Q: The target is the thioredoxin-like protein SkfH from Bacillus subtilis: MKDEQMLTEWPSHLPWLNQSQNDFTFPSDTYLLLYFWSMSCPNCHQLTDKVLQDIKDMNVKVIGVHVPYIEEEKSMEVVLTYALDRGLAIPIVLDQNYEIVTTCHVQGIPSFCLLSQYGQIITKTMGDVGWDKMLKKIAGL

The starting minibinder is: NEEEREELRELAEELFYELLEQFREEHEGDEDFESLDLSSIYPVIAMKLEEYIEGMSEEERKIIQEAFYETYKELQ

Modelled complex:
């Protein structure tokens, strides 16, 4: 298996919104849920609200990984404006060059990648059905 | 010049269908991927495009990336 199993440190120089990478060092106090999404992803608009509601009382921290469809969406100002308009206050890392996408071997969005406290990829799922599967996995932790 | 720009736009369209075909071939037989709409996979094939054009000038990359995105949008 070509190994995209670990995210033990964040790519340097990526911009973050709402929090910073210094708040998410490994080992982590909790499991981490990477939510791969985009402002241009039609399915992501409704799914984001469901994700945040479903996990609000669970012992997992959500980090949004913004995946750009076009060059303009790499802009911190563009993504920040979108997040403010939608009231999206989770930490967001802007994956400008698809580094986190590559490390996690993400093959489509929306996608969900559950990380252990040590950055190991525990499970990865995709889409609405994938969210239901991920939620069951998180509930069993 | 405008002829060179048009050649880049034609290249972008060709690359779009080639990369989409490669993606679908790589996941052939995988039920999780057979029903995915194009909007779900677009950023992954856009990522592959960036690898292909890495050595080009900033102007050339912008022309190709914009035409690549427009090709995707026409199918939406």
């Amino acid at each position: 298996m070509k190994d995209e199993q670990m995210l033990t440190e964040w790519p340097s120089h990526l911009p973050w919104l709402n929090q910073s990478q210094n708040d998410f060092t490994f080992p982590s106090d909790t499991y981490l849920l990477l939510y791969f999404w985009s402002m241009s992803c039609p399915n992501c608009h409704q799914l984001t609200d469901k994700v945040l509601q479903d996990i609000k009382d669970m012992n997992v921290k959500v980090i949004g990984v913004h995946v750009p469809y076009i060059e303009e969406e790499k802009s911190m100002e563009v993504v920040l404006t979108y997040a403010l308009d939608r009231g999206l206050a989770i930490p967001i890392v802007l994956d400008q060059n698809y580094e986190i996408v590559t490390t996690c071997h993400v093959q489509g969005i929306p996608s969900f990648c559950l990380l252990s406290q040590y950055g190991q990829i525990i499970t990865k799922t995709m889409g609405d059905v994938g969210w239901d599967k991920m939620l069951k996995k998180i509930a069993g932790l | 010049n405008e002829e060179e720009r048009e050649e880049l736009r034609e290249l972008a369209e060709e690359l779009f269908y080639e990369l989409l075909e490669q993606f679908r071939e790589e996941h052939e037989g995988d039920e999780d991927f057979e029903s995915l709409d194009l909007s779900s996979i677009y950023p992954v094939i856009a990522m592959k495009l960036e690898e292909y054009i890495e050595g080009m000038s900033e102007e050339e990359r912008k022309i190709i990336q914009e035409a690549f995105y427009e090709t995707y949008k026409e199918l939406q």

A: All the structures and changes in binding here are predictions, not measurements.

Q: The first trial puts phenylalanine in place of binder Tyr42, which rests against target Tyr69. I need a binder at least as good as the start. Does this clear that bar?

A: Yes, it is predicted to match it. Phenylalanine meets the same target ring, suggesting that the hydroxyl is dispensable. The start remains the reference, the design to beat.

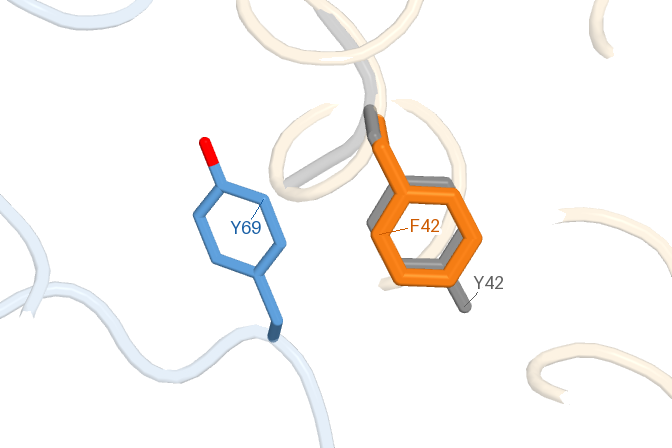
Phenylalanine in place of Tyr42 beside target Tyr69, with the old side chain gray, the new one orange and the target blue. Only one of the repeated predictions is pictured each time, with dashes for its possible hydrogen bonds; some don't hold up in repeat predictions, and the text doesn't count them.

Q: What is your verdict on isoleucine in place of Phe23, which contacts target Gln107 from the binder's first helix: a help, a hindrance or neither?

A: A predicted help, and this becomes the reference. Ile23 makes no steady target contact, but binder His27 now leans on target Gln107, and binder Asp37 hydrogen-bonds to target Asn43. Removing the bulky ring may let other residues settle closer.

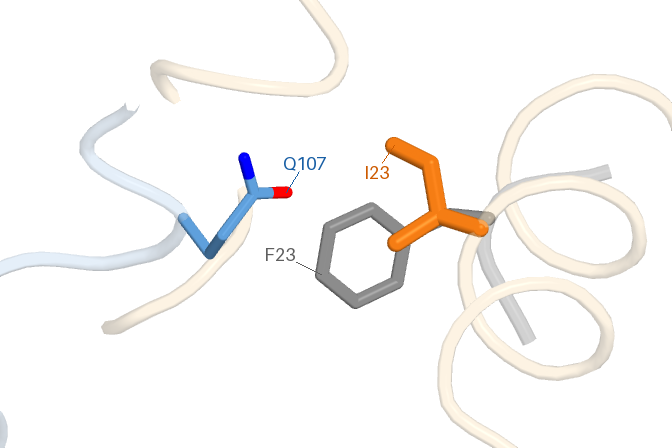
Isoleucine in place of Phe23, with target Gln107.

Q: Binder Lys48, in the third helix, has no steady target contact. How does arginine in its place alter recognition?

A: Predicted recognition is essentially unchanged, so the reference stays. Arginine keeps the positive charge and also finds no partner, which probably explains the tie.

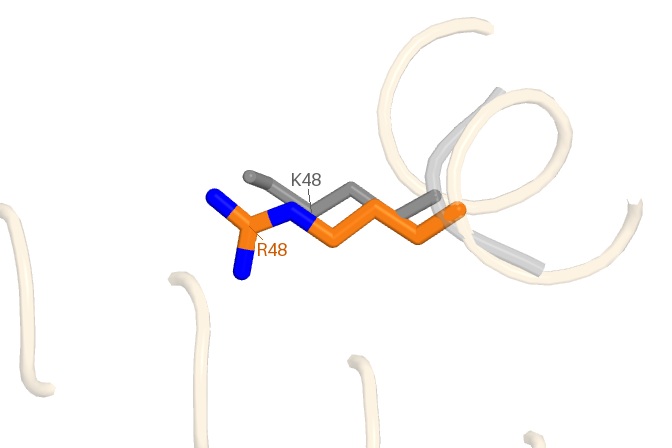
Arginine in place of Lys48, with no target residue close enough to draw.

Q: Can I order tyrosine in place of Asp37, the loop residue bonded to target Asn43, without worrying about losing binding?

A: No, predicted binding drops sharply. Tyrosine finds no steady contact, and the binder also loses Asp32's salt bridge to target Lys133, Ser40's hydrogen bond to target Asn43 and His27's packing against target Gln107. A large ring here may unsettle a whole stretch of the interface.

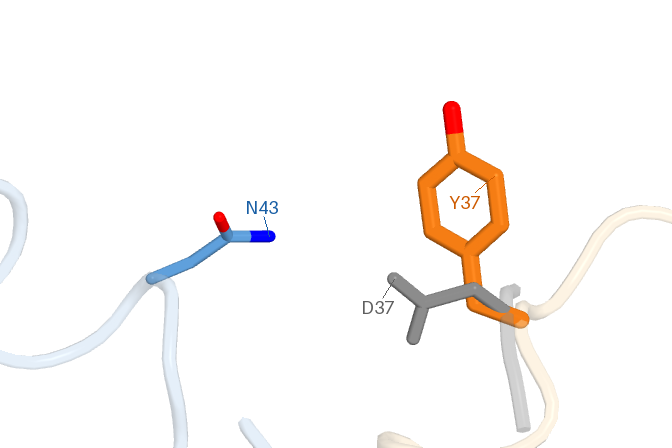
Tyrosine in place of Asp37, with target Asn43.

Q: Next come glutamate in place of Asp32, phenylalanine in place of Tyr42 and arginine in place of Ala46. Asp32, in the second helix, meets target Met126 and Lys133. Tyr42 touches target Tyr69, while Ala46 only grazes target Tyr69 and Tyr98. What does this do to the strength of the complex?

A: It is predicted to strengthen it, and all three enter the reference. Glu32 keeps the salt bridge, lies along target Thr125, Met126 and Lys133, and hydrogen-bonds to the Met126 backbone. Arg46 pairs with target Glu71 and bonds to the backbone of target Tyr69, though it sits near the target's positive Lys74. Phe42 keeps its ring contact. The longer reach of the two charged side chains probably helps, but neither is tested alone.

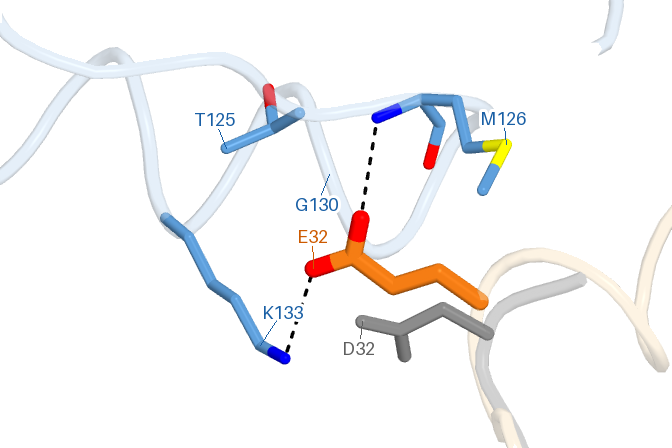
Glutamate in place of Asp32, with target Thr125, Met126, Gly130 and Lys133.

Q: Binder Ser40, in the third helix, hydrogen-bonds to target Asn43 and Ile109. Is glycine in its place at least as good as the reference?

A: Yes, it comes out level in the prediction, and the reference stays. The side-chain bonds vanish, but the backbone-to-backbone bond with target Ile109 survives and may be the one that matters.

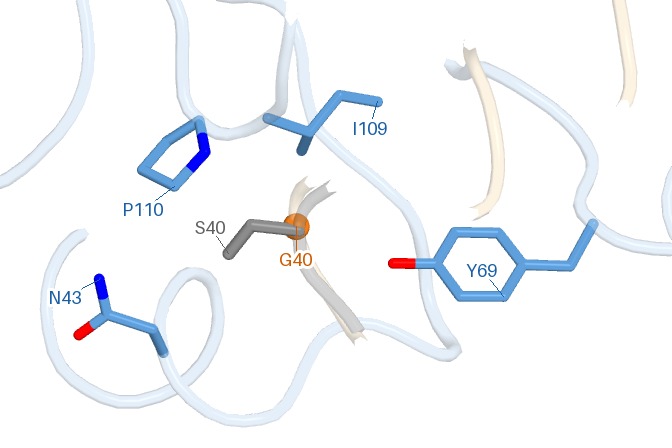
Glycine in place of Ser40, with target Asn43, Tyr69, Ile109 and Pro110.

Q: Take tyrosine in place of Asp30, valine in place of Met47 and asparagine in place of Gln65. Asp30 skims target Met126, Met47 sits against target Tyr98 and Val101, and Gln65 touches target Glu71. Help, hindrance or neither?

A: A hindrance to predicted binding. Val47 reaches only target Tyr98, and the other two make no steady contact. Binder Glu32 also loses its packing against target Thr125 and Met126. These losses may add up, but no single substitution can be blamed.

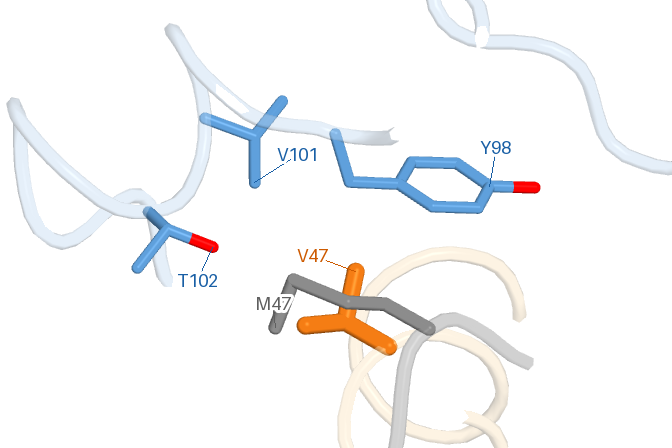
Valine in place of Met47, with target Tyr98, Val101 and Thr102.

Q: Now consider threonine in place of His27, histidine in place of Glu32 and phenylalanine in place of Leu36. His27 bonds to target Gln107, Glu32 holds target Met126 and Lys133, and the loop residue Leu36 touches target Gly108 and Met126. How does recognition change?

A: Modelled recognition worsens. Thr27 hardly reaches target Gln107, and Phe36 lies against target Met126 and Gly127. His32 still touches target Lys133, but without the salt bridge or the backbone bond to Met126. Losing these polar links is a plausible cause.

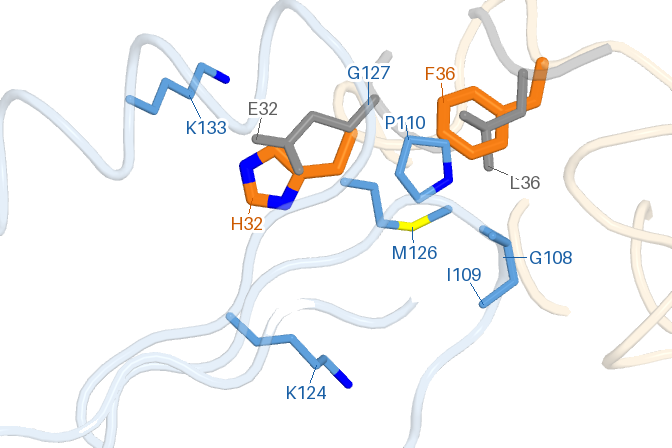
Histidine in place of Glu32 and phenylalanine in place of Leu36, with target residues including Gly108, Met126, Gly127 and Lys133.

Q: This trial has tryptophan in place of Glu32, leucine in place of Ser39, histidine in place of Gln65 and leucine in place of the binder's own Tyr69. On the target, Glu32 holds Met126 and Lys133, Ser39 meets Pro42 and Tyr69, and the other two touch Glu71 and Ile70 respectively. Can I order it without losing binding?

A: No, expected binding is far worse. No reliable arrangement of the complex emerges, so there are no contacts to explain the result.

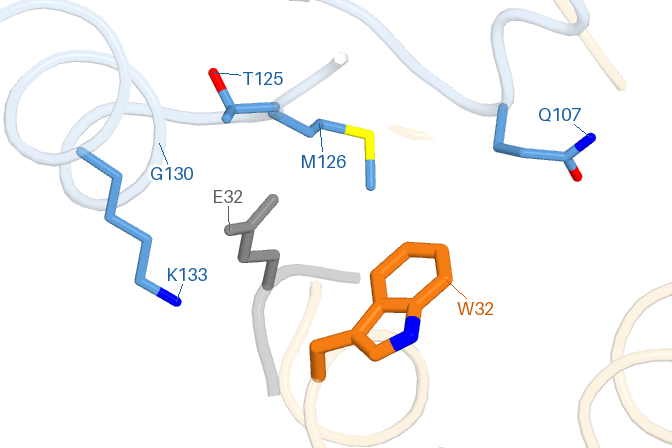
Tryptophan in place of Glu32, with target Gln107, Thr125, Met126, Gly130 and Lys133.

Q: What happens to the strength of the complex with serine in place of Glu3, asparagine in place of His27, glycine in place of Ser40 and valine in place of Ile41? His27 bonds to target Gln107 and Ser40 to target Asn43 and Ile109, while the others lack steady contacts.

A: It strengthens slightly in the prediction, and all four join the reference. Asn27 preserves the hydrogen bond, Gly40 keeps its backbone bond, and Ser3 and Val41 have no steady partners. Binder Ile23, Glu32 and Val44 gain contacts with target Gln107, Gly130 and Val106 respectively. The fit may be a little closer, though which substitution is responsible is unclear.

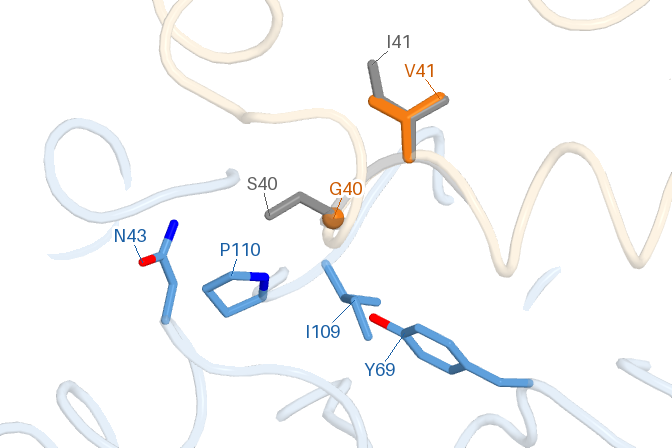
Glycine in place of Ser40 and valine in place of Ile41, with target Asn43, Tyr69, Ile109 and Pro110.

Q: Binder Leu36 rests on target Gly108 and Met126. Does histidine in its place clear the bar set by the reference?

A: No, it is predicted to fall slightly short. Histidine keeps those contacts and adds hydrogen bonds to the backbone of target Ile109 and Pro110, while binder Arg46 loses its bond to target Tyr69. The new bonds may not repay the cost of burying a polar ring.

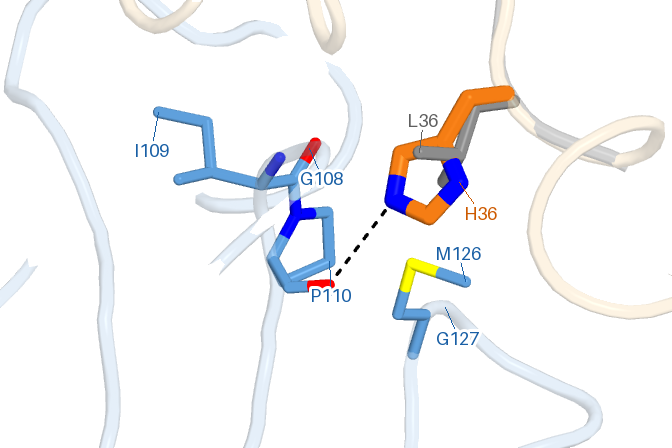
Histidine in place of Leu36, with target Gly108, Ile109, Pro110, Met126 and Gly127.

Q: What is your verdict on leucine in place of Ile23, which now touches target Gln107?

A: Neither help nor hindrance, as computed, so Ile23 stays. Leucine only brushes Gln107, suggesting that close packing from this position adds little.

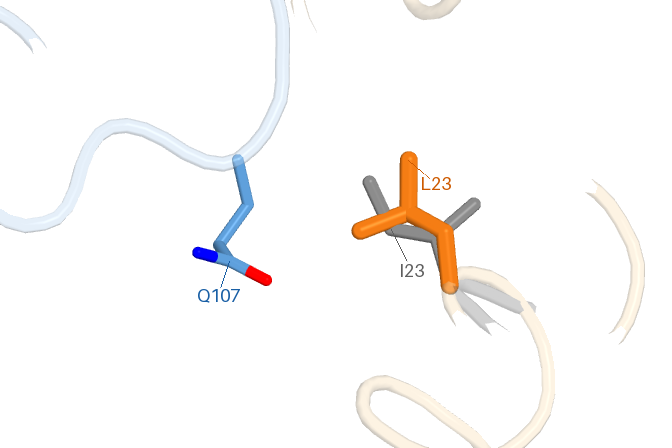
Leucine in place of Ile23, with target Gln107.

Q: Binder Glu31, in the second helix, grazes target Val129 and Lys133. How does methionine in its place alter recognition?

A: Predicted recognition is about the same, and the reference stands. Methionine makes no steady contact, so this position probably lies at the fringe of the interface.

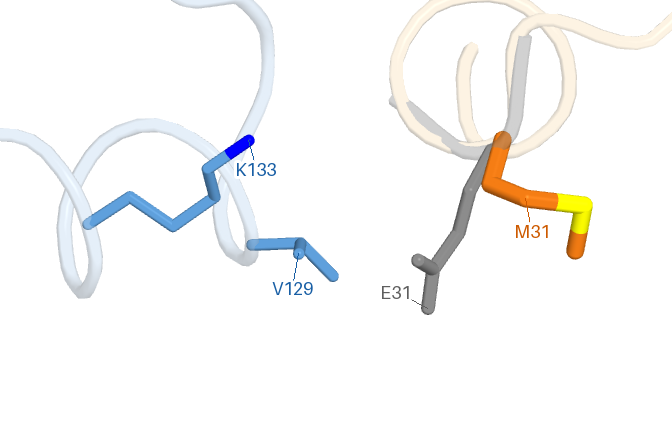
Methionine in place of Glu31, with target Val129 and Lys133.

Q: Can I safely order tyrosine in place of Leu36, leucine in place of Ser39 and serine in place of Phe42? Leu36 touches target Gly108 and Met126, and the other two engage target Tyr69.

A: No, binding is expected to fall steeply. Tyr36 hydrogen-bonds to target Gly108, Pro110 and Ser111, and Leu39 presses against target Pro42 and Tyr69, but Ser42 scarcely reaches that tyrosine. Lost aromatic packing or crowding by the larger residues may outweigh the added contacts.

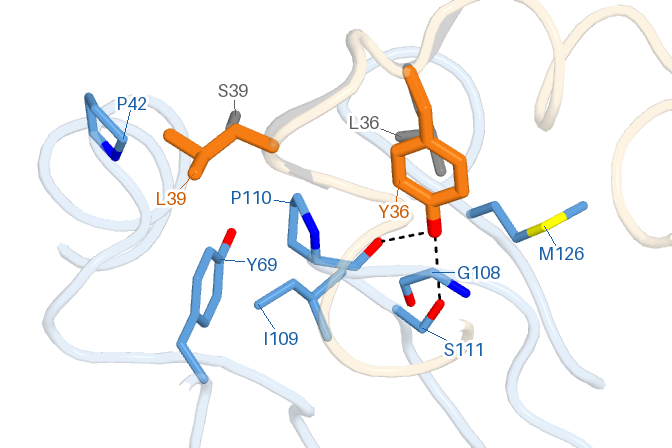
Tyrosine in place of Leu36 and leucine in place of Ser39, with target residues including Pro42, Tyr69, Gly108, Pro110 and Ser111.

Q: Another trial has leucine in place of Ser39 and, in the fourth helix, arginine in place of Gln65 and tryptophan in place of Tyr72. Ser39 and Tyr72 meet target Tyr69, and Gln65 meets target Glu71. What does this do to the complex?

A: It greatly weakens the modelled complex. Leu39 keeps the backbone bond and touches target Pro42, Trp72 stays on target Tyr69, and Arg65 forms no salt bridge with target Glu71. Binder Arg46 loses its bond to target Tyr69. Leu39 recurs in large setbacks, hinting that the site needs a small residue, but it is never tested alone.

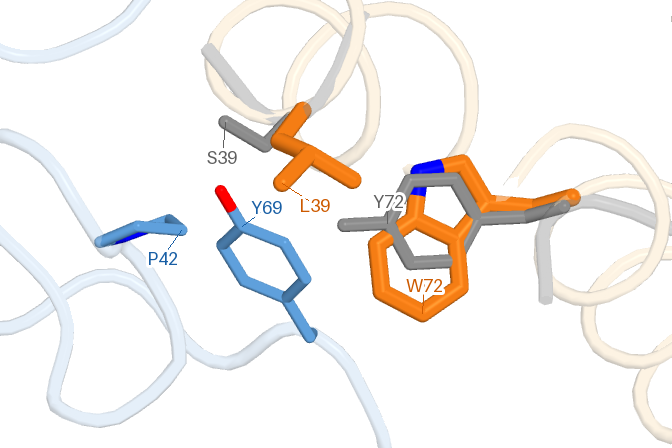
Leucine in place of Ser39 and tryptophan in place of Tyr72, with target Pro42 and Tyr69.

Q: Take valine in place of Glu32, asparagine in place of Leu36 and valine in place of Met47. Glu32 spans the target patch around Met126 and Lys133, Leu36 touches target Gly108 and Met126, and Met47 touches target Tyr98 and Val101. Does this at least match the reference?

A: No, it falls far short in the prediction. Val32 retains only target Met126, Asn36 has no steady contact, and Val47 retains only target Tyr98. Packing around target Gln107 also thins. A looser hold on the Met126 patch is a likely contributor.

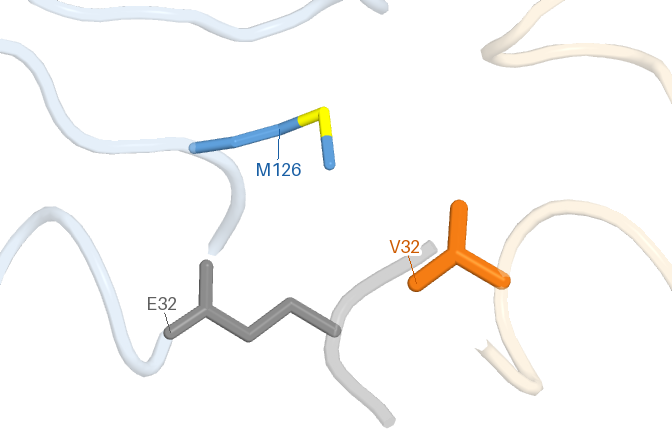
Valine in place of Glu32 near target Met126, with the old binder laid onto the new pose.

Q: Binder Glu34, in the second helix, has no steady target contact. Is arginine in its place a help, a hindrance or neither?

A: Neither, by the prediction, and the reference is kept. Arginine also has no partner, probably why the charge reversal is tolerated.

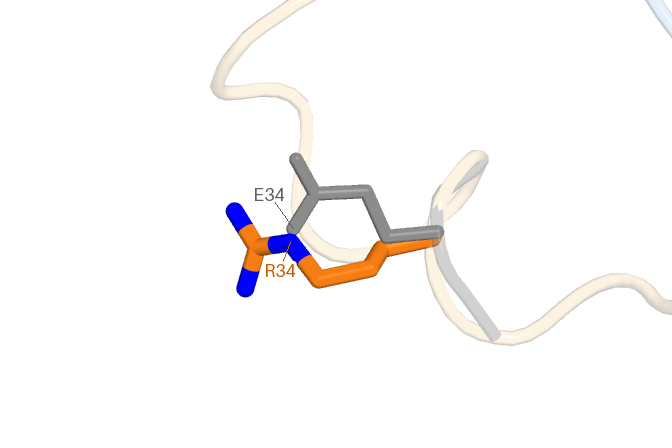
Arginine in place of Glu34, with no target residue close enough to draw.

Q: How does recognition respond to glycine in place of Asn1 and alanine in place of each of Glu18, Glu28 and Met47? Only Met47 has steady contacts, with target Tyr98 and Val101.

A: Computed recognition is essentially unchanged, so the reference holds. Ala47 still touches target Tyr98, which binder Glu50 now contacts too, and the other three remain without partners. A long side chain at position 47 therefore seems unnecessary.

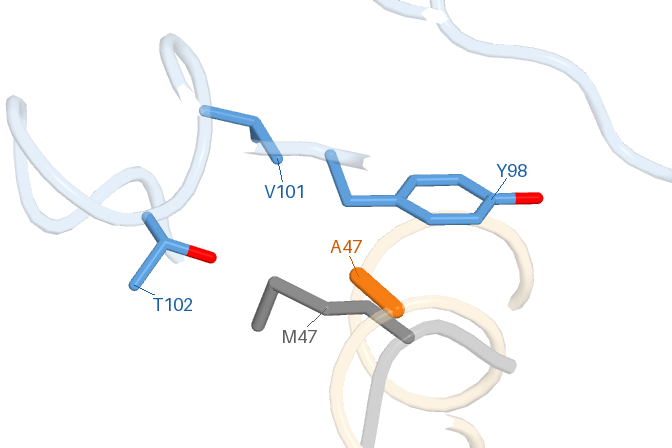
Alanine in place of Met47, with target Tyr98, Val101 and Thr102.

Q: Consider threonine in place of Ile23, aspartate in place of Asn27, lysine in place of Glu32 and tyrosine in place of Val44. Glu32 pairs with target Lys133, and the others all touch target Gln107. Can I order this without losing binding?

A: No, a large drop is predicted. Tyr44 still meets target Gln107, but the other three lose all steady contact. Lysine may be repelled by target Lys133, and aspartate lacks asparagine's side-chain hydrogen-bond donor, though their separate effects are unknown.

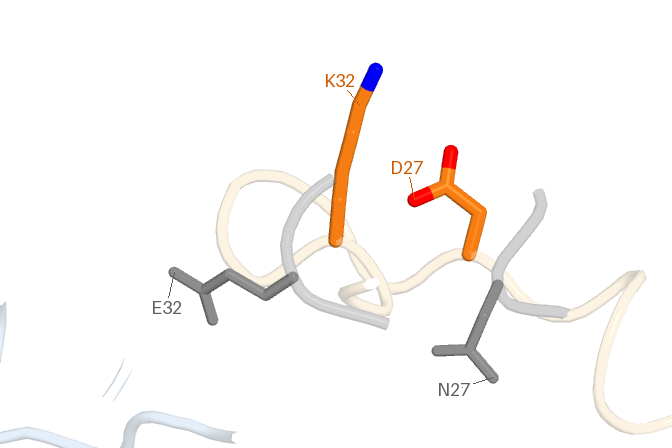
Lysine in place of Glu32 and aspartate in place of Asn27, with the old binder laid onto the new pose and no target residue close enough to draw.

Q: Which design is best overall?

A: The reference from the tenth trial, which carries Ser3, Ile23, Asn27, Glu32, Gly40, Val41, Phe42 and Arg46. Its interface is confidently modelled, and it is predicted to bind far better than the start: NESEREELRELAEELFYELLEQIREENEGDEEFESLDLSGVFPVIRMKLEEYIEGMSEEERKIIQEAFYETYKELQ

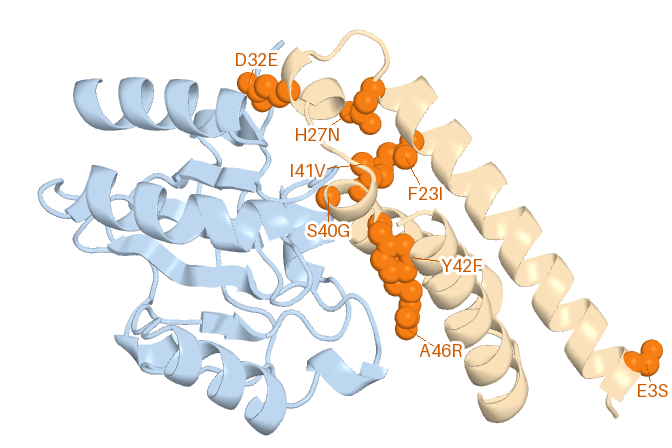
The final complex, with the target pale blue, the binder pale orange and side chains that differ from the start as orange spheres.

Q: What does this target want from a binder?

A: The predictions favor glutamate at binder position 32, reaching target Lys133 and the Met126 backbone, with hydrophobic Phe33 and Leu36 from the binder against that methionine. Near target Gln107, they favor an aliphatic residue over phenylalanine at binder position 23, and a hydrogen-bonding asparagine or histidine at 27.

In the binder's third helix, they favor small residues at 39 and 40, whose backbones bond to target Tyr69 and Ile109, and arginine at 46 facing target Glu71. Aromatic rings at binder positions 42 and 72 lie against target Tyr69. Binder positions 31, 34 and 48 tolerate the substitutions tried, and 47 accepts alanine.

The predictions argue against tyrosine at binder position 37 and, mildly, histidine at 36. They also disfavor leucine at 39 and giving up the negative charge at 32, although that evidence comes only from combined substitutions.